# Designing a minibinder for a pentapeptide repeat protein

The target is a pentapeptide repeat-containing protein from Cyanophyceae.

Target sequence: MDANELLKRYENGETKFLEANLNGVNLFGADLIDITLNKADLSNAILIFSYLNRGILNKANLVCTKLNGANLNQASLIDANLHDANLHGATLQGADLRGAVMPDGTIND

Starting binder: MEEIARRLIETIDEALEILGDEQIERIYKGIKEIDDIEFKIEMLLDFLEGVIYKLKEKPELISSEKLKKFEKSAEELEKEYEEAKKQ

The predicted pose of the binder on its target:
């Protein structure tokens, strides 16, 4: 699934994209508030300054994802893999990171 | 630090005129309101990276030569910022 297909379906009211293959997609500045991306492959995606507020990304693959300046406030990232992700300037107030692999490879437990 | 921020803003202004995206422009407006000059520069650098990624997807809007100019400007400004931080 490419970024245009995702955004089109999201704008039409679909919020649940379980196990979506979004490897390497460009979602720079995208509004994805309240999206569900559990177990999605977002590895190498560009999510710079995206809005993922209250997003549910449990067990998502976020390896090498660019999340610079992204809003992840109140997002659920339980058991997500953020290894090598860039979170510079990202906001995570109220985010649930239990069991996540953090950018440095450590597990948040 | 002020001069680096001014040059970043000039570069981004030029790039956004080509891209023409209202949501991206609203994000940019928020970044320009940041008070801390070092944090502002860091966010402007990240933002410019995102704009360049978006322009790469739109070859009808920008020549390869002009895109490389933006990429080079971004690299030079990042290096200048990193050097300024050491002093």

All structures and binding effects here are computed, not measured, and could be mistaken.

1. What is the predicted binding outcome of leucine in place of the binder's Ile24, serine in place of Ile31 and histidine in place of Tyr53? A large reduction, so the starting design remains the template, the best so far. On helix 2, Leu24 still rests against target Phe28, but little Ser31 nearly loses target Phe49. On helix 3, His53 keeps target Ile46 while releasing Ile48 and Lys66. Reduced nonpolar contact is a likely cause.

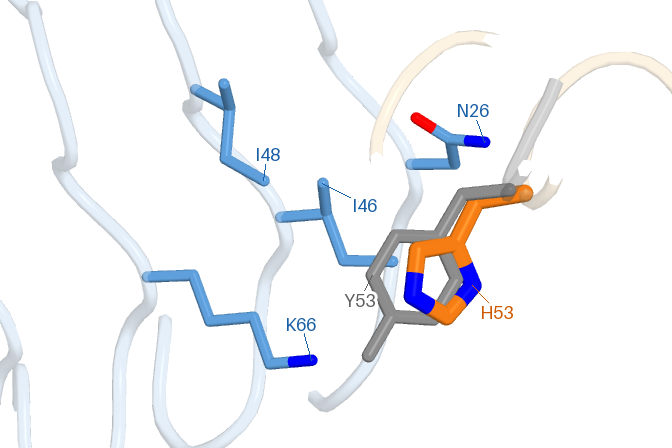
Histidine (orange) in place of Tyr53 (gray), with target Asn26, Ile46, Ile48 and Lys66 (blue). Only one of the repeated predictions is pictured each time, with dashes for its possible hydrogen bonds; some don't hold up in repeat predictions, and the text doesn't count them.

2. Are leucine in place of Glu49 and arginine in place of Glu57, both on helix 3, a help, a hindrance or neither? A major predicted hindrance; neither is kept. Uncharged Leu49 gives up the salt bridge to target Lys66 and contact with Ile48. Arg57 loses the hydrogen bond to target Asn26 and only grazes Asn4 and Glu11.

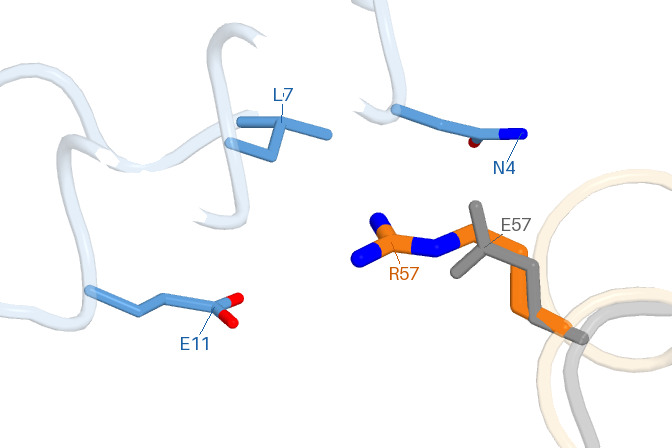
Arginine in place of Glu57 near target Asn4, Leu7 and Glu11, with the old binder overlaid on the new pose.

3. With isoleucine in place of Gln23 on helix 2, methionine in place of Lys54 on helix 3 and isoleucine in place of Glu57, does binding retain, exceed or fall short of the template's? It is predicted to fall far short. Ile23 loses glutamine's faint target contacts, while Met54 gains packing against target Phe28. Ile57 touches target Asn26 but cannot hydrogen-bond to it, and the binder's Tyr53 loses two contacts. These losses apparently outweigh the gain.

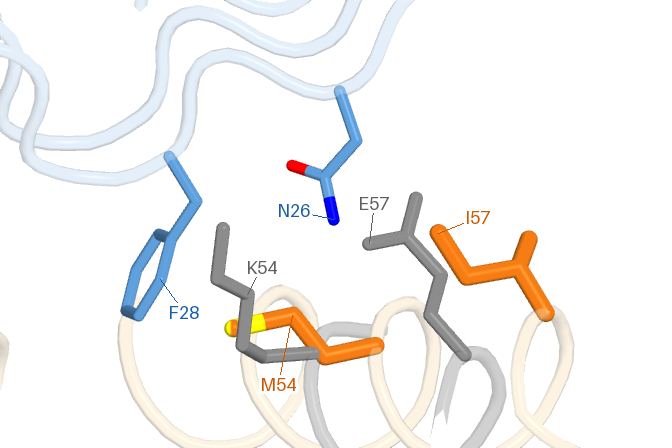
Methionine in place of Lys54 and isoleucine in place of Glu57, with target Asn26 and Phe28.

4. Which way does binding move with threonine in place of Ile31 and arginine in place of Glu57? Steeply downward, in the prediction. The original residues meet target Phe49 and Asn26, respectively, but the variant finds no reliable placement, so its contacts cannot explain the drop.

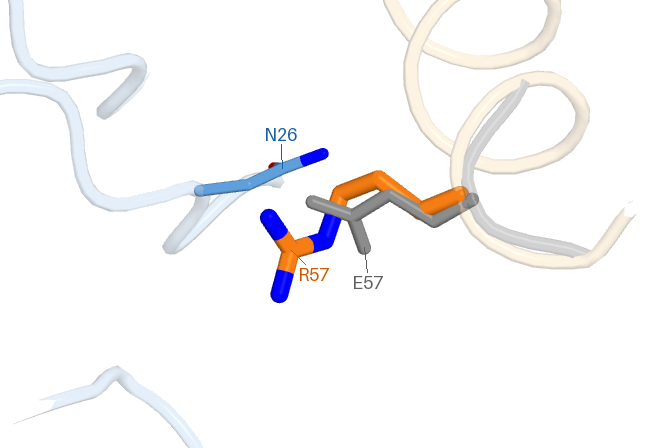
Arginine in place of Glu57 beside target Asn26, overlaid on the template's pose.

5. What comes of leucine in place of Ile27, on helix 2, and phenylalanine in place of Tyr53? A large reduction in predicted binding. Leu27 keeps target Tyr51 but loses Gly29 and Phe49. Phe53 keeps target Ile46 and trades Ile48 and Lys66 for Asn26. Both replacements are hydrophobic, suggesting that shape matters as well as greasiness.

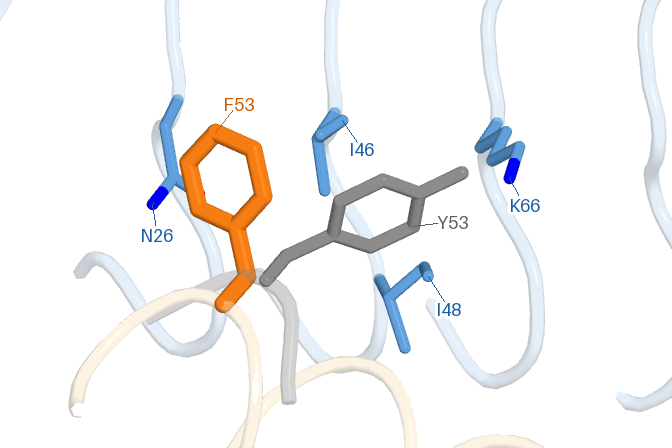
Phenylalanine in place of Tyr53, with target Asn26, Ile46, Ile48 and Lys66.

6. What is the verdict on leucine in place of Met43, glutamate in place of Asp46 and aspartate in place of Glu49, all on helix 3? A serious hindrance to modelled binding. Leu43 holds target Phe49 but loses His88 and Gly89. The longer Glu46 forfeits hydrogen bonds to target Asn68 and His88, and the shorter Asp49 makes no lasting contact. Charges are preserved, so altered reach may be responsible.

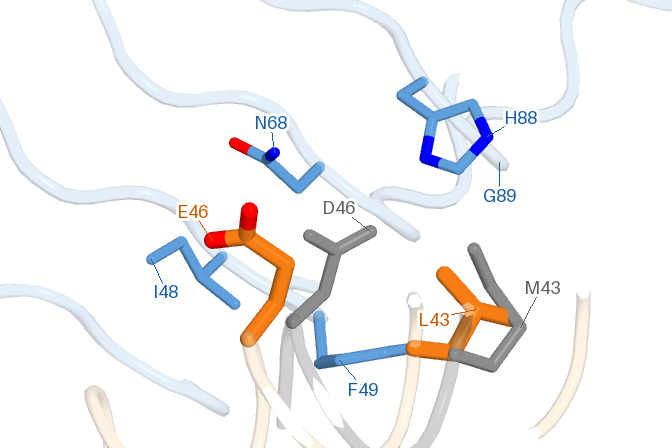
Glutamate in place of Asp46 and leucine in place of Met43, with target Phe49, Asn68, His88 and Gly89.

7. How does helix 3 with asparagine in place of Phe39, phenylalanine in place of Gly50 and methionine in place of Tyr53 compare with the template? Its predicted binding falls well short, and no dependable pose emerges. Originally, Phe39 skims target Gly89, and Gly50 lies near target Phe28 and Ile48. A ring at position 50 might crowd that space, though no contacts confirm this.

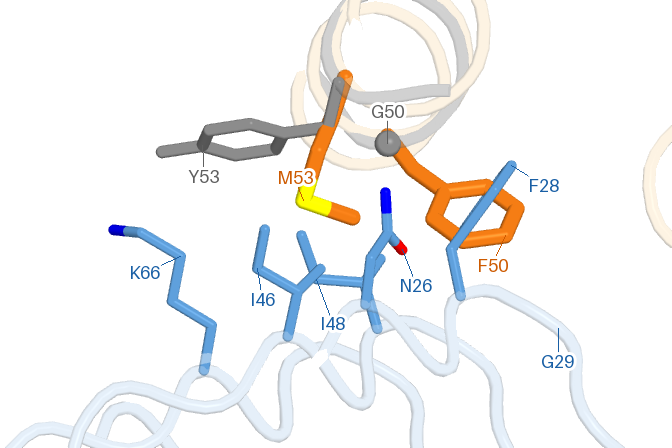
Methionine in place of Tyr53 and phenylalanine in place of Gly50, overlaid on the template's pose near target Phe28, Ile46 and Ile48.

8. In which direction do leucine in place of Ile24, arginine in place of Met43 and leucine in place of Tyr53 take binding? Upward, by prediction, and all three enter the template. Leu24 keeps target Phe28, and Leu53 keeps target Ile46 and Lys66 but not Ile48. Arg43 still lies against target Phe49 and now hydrogen-bonds to His88, while the binder's Asp46 also gains Phe49. Arginine's long stem and polar tip plausibly suit this mixed surface, but no replacement can take sole credit.

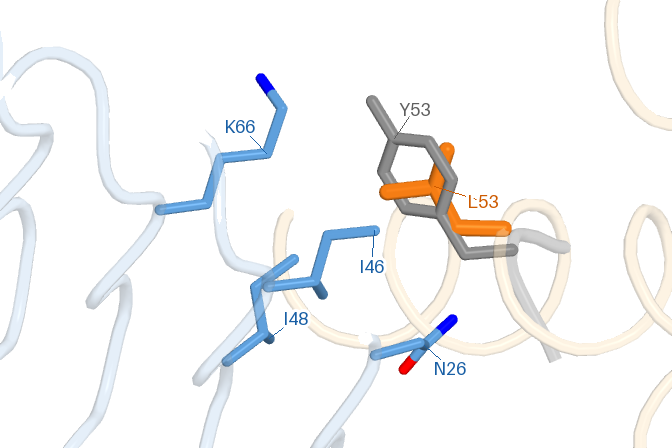
Leucine in place of Tyr53, with target Asn26, Ile46, Ile48 and Lys66.

9. What is the outcome of lysine in place of Arg43, histidine in place of Glu49 and arginine in place of Glu57? A large predicted reduction, leaving the round 8 template standing. The outgoing residues engage target Phe49, His88, Ile48, Lys66 and Asn26. With no trustworthy pose for the variant, the cause stays open.

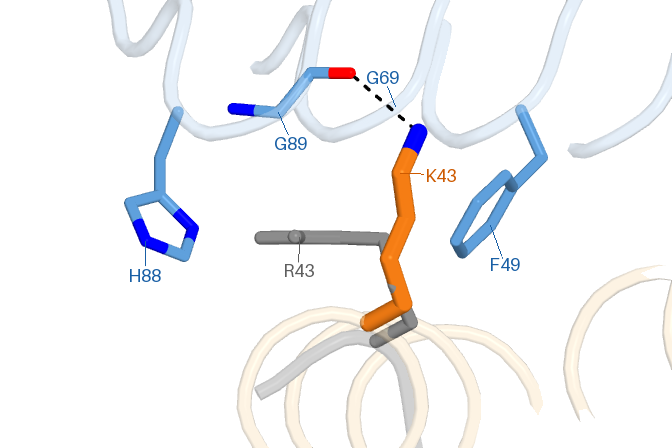
Lysine in place of Arg43, with target Phe49, Gly69, His88 and Gly89.

10. Do aspartate in place of Glu42 and threonine in place of Lys54, both on helix 3, help, hinder or do neither? They are predicted to help, and both join the template. Asp42 sits against target His88, as glutamate did. Whereas lysine only brushed target Asn26 and Phe28, Thr54 hydrogen-bonds to Asn26. A short hydroxyl side chain seems well matched to that amide, although the two replacements are not tested separately.

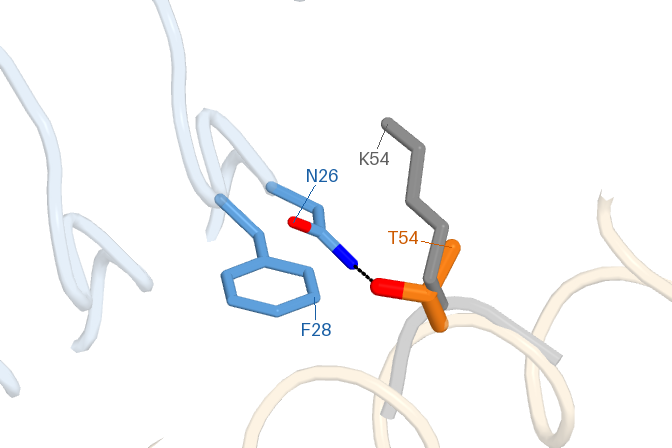
Threonine in place of Lys54, with target Asn26 and Phe28.

11. Does a binder with leucine in place of Arg43 and glutamine in place of Glu57 match, exceed or trail the new template? It trails in predicted binding and is set aside. Gln57 preserves both packing and hydrogen bonding with target Asn26. Leu43 keeps target Phe49 but loses Gly89 and the hydrogen bond to His88, making it the likelier cause.

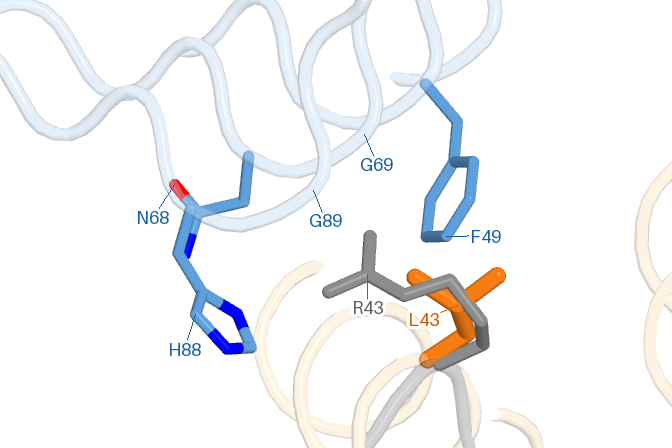
Leucine in place of Arg43, with target Phe49, His88 and Gly89.

12. Where does binding go with glutamine in place of Leu24 and threonine in place of Glu57? Sharply downward, as modelled. Gln24 stays against target Phe28 and adds a hydrogen bond to its backbone, but the binder's Gln23 loses its own to the target's Gly29 backbone. Thr57 hardly reaches target Asn26, probably being too short to maintain glutamate's bond.

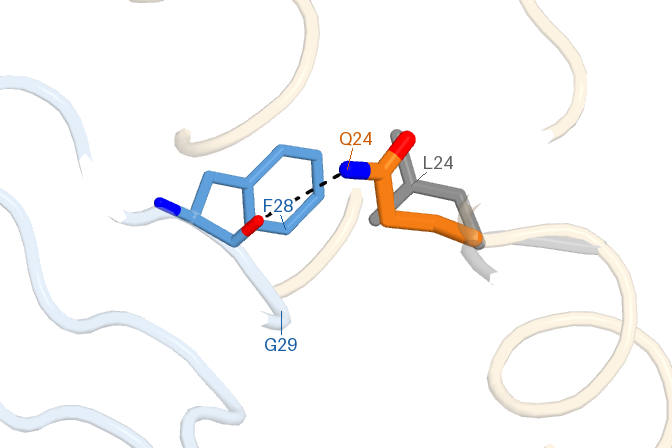
Glutamine in place of Leu24, with target Phe28 and Gly29.

13. What results from asparagine in place of Asp46, serine in place of Glu49 and tyrosine in place of Thr54? A large reduction in expected binding. The template's residues bond to target Asn68, His88, Lys66 and Asn26. Removing two charges and adding bulk could disrupt that network, but the variant's placement is too uncertain to tell.

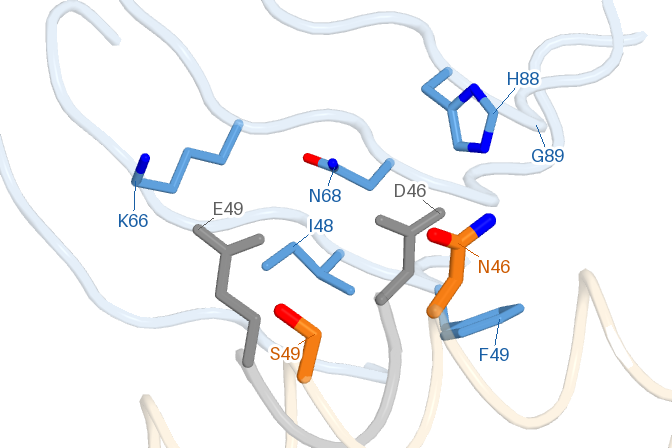
Asparagine in place of Asp46 and serine in place of Glu49, with target Lys66, Asn68 and His88.

14. Are glutamine in place of Leu24, aspartate in place of Glu49 and arginine in place of Glu57 a help or a hindrance, if either? A strong hindrance, the prediction says. Gln24 again bonds to the target's Phe28 backbone. Asp49 loses the salt bridge to target Lys66 and the hydrogen bond to Asn68, while Arg57 bonds to the target's Gly24 backbone instead of Asn26. The new bonds appear to be poor compensation.

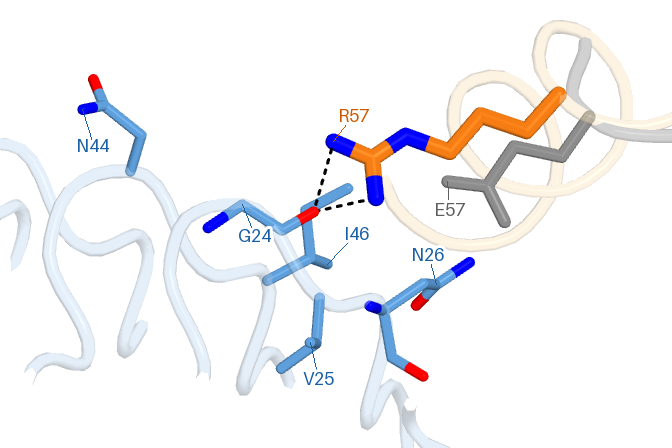
Arginine in place of Glu57, with target Gly24, Val25 and Asn26.

15. With tyrosine in place of Leu24, phenylalanine in place of Ile31 and tryptophan in place of Phe47 on helix 3, how does binding compare with the template's? It is computed to fall far short. Each new ring keeps its predecessor's partners, target Phe28, Phe49 or both. However, the binder's Ile27 loses target Gly29 and Phe49, and Gln23 loses its hydrogen bond. The added bulk may push these neighbors away.

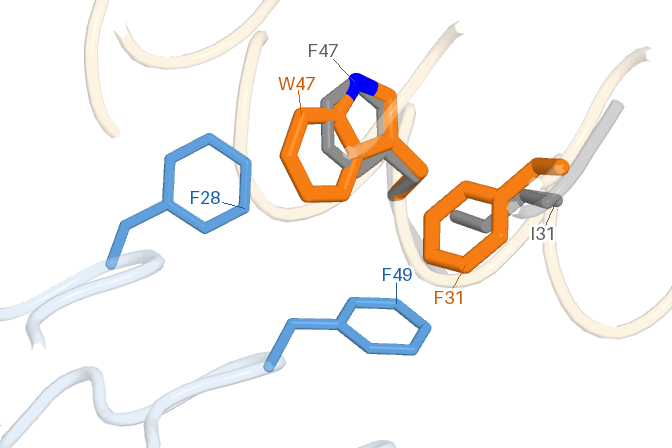
Tryptophan in place of Phe47 and phenylalanine in place of Ile31, with target Phe28 and Phe49.

16. Which way does binding shift with asparagine in place of both Asp46 and Glu49? Far downward, as predicted. Asn46 keeps its hydrogen bond to target Asn68 but not to His88, and Asn49 has no stable contact. The binder's Arg43 also loses its bond to target His88, though Asp42 gains one. Neutral amides cannot form salt bridges, so the acids' charge probably matters.

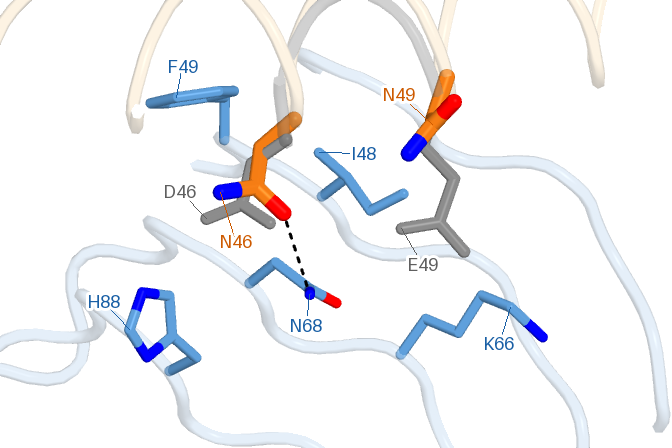
Asparagine in place of Asp46 and Glu49, with target Lys66, Asn68 and His88.

17. What is the outcome of aspartate in place of Glu49 and isoleucine in place of Leu53? No meaningful predicted shift, so the template stays. Ile53 meets target Ile46 and Lys66 just as leucine does. Asp49 loses target Ile48 and Asn68 but, unlike in rounds 6 and 14, keeps the Lys66 salt bridge. The shorter acid seems tolerable when that pairing survives.

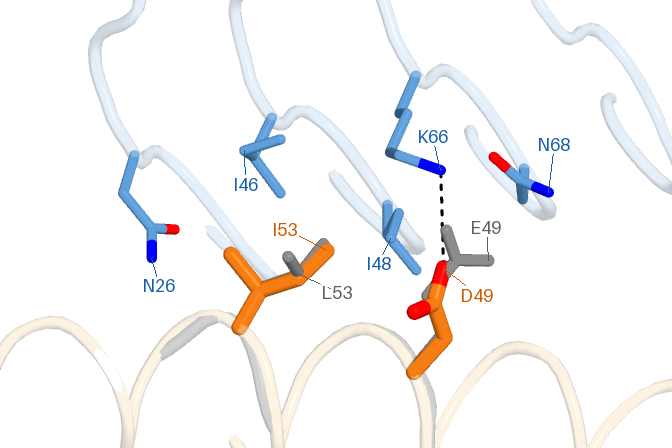
Isoleucine in place of Leu53 and aspartate in place of Glu49, with target Ile46, Ile48, Lys66 and Asn68.

The best design is the round 10 template, carrying Leu24, Asp42, Arg43, Leu53 and Thr54. It is predicted to bind far better than the starting design, with a confidently modelled interface.

Final binder: MEEIARRLIETIDEALEILGDEQLERIYKGIKEIDDIEFKIDRLLDFLEGVILTLKEKPELISSEKLKKFEKSAEELEKEYEEAKKQ

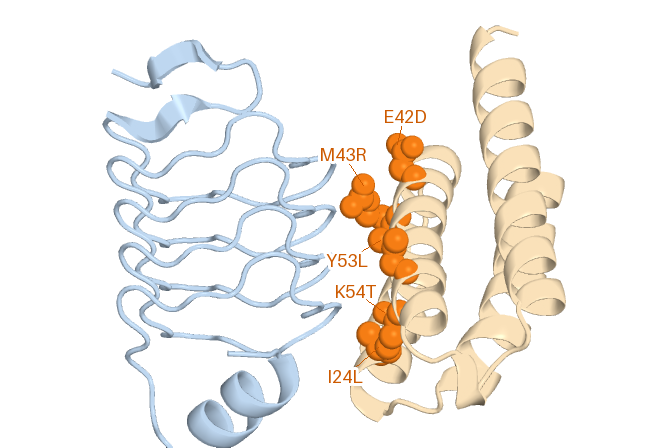
The final complex, with the target pale blue, the binder pale orange and the changed side chains as orange spheres.

The predictions favor a hydrophobic center, with the binder's Leu24, Ile27, Ile31, Phe47 and Val51 covering the target's loop residues Phe28 and Phe49. They also favor leucine or isoleucine at binder position 53, against target Ile46 and Lys66.

Around this center, they favor polar side chains of suitable reach. Binder positions 46 and 49 prefer acids, bonding to target Asn68, His88 and Lys66. Asp42 and Arg43 meet target His88, Thr54 and Glu57 bond to target Asn26, and Gln23 bonds to the target's Gly29 backbone.

The predictions discourage neutralizing the acids at binder positions 46 and 49, enlarging the central side chains together, putting small polar residues at 31, leucine at 43 or arginine at 57. Since every round combines replacements, these single-position preferences remain inferences.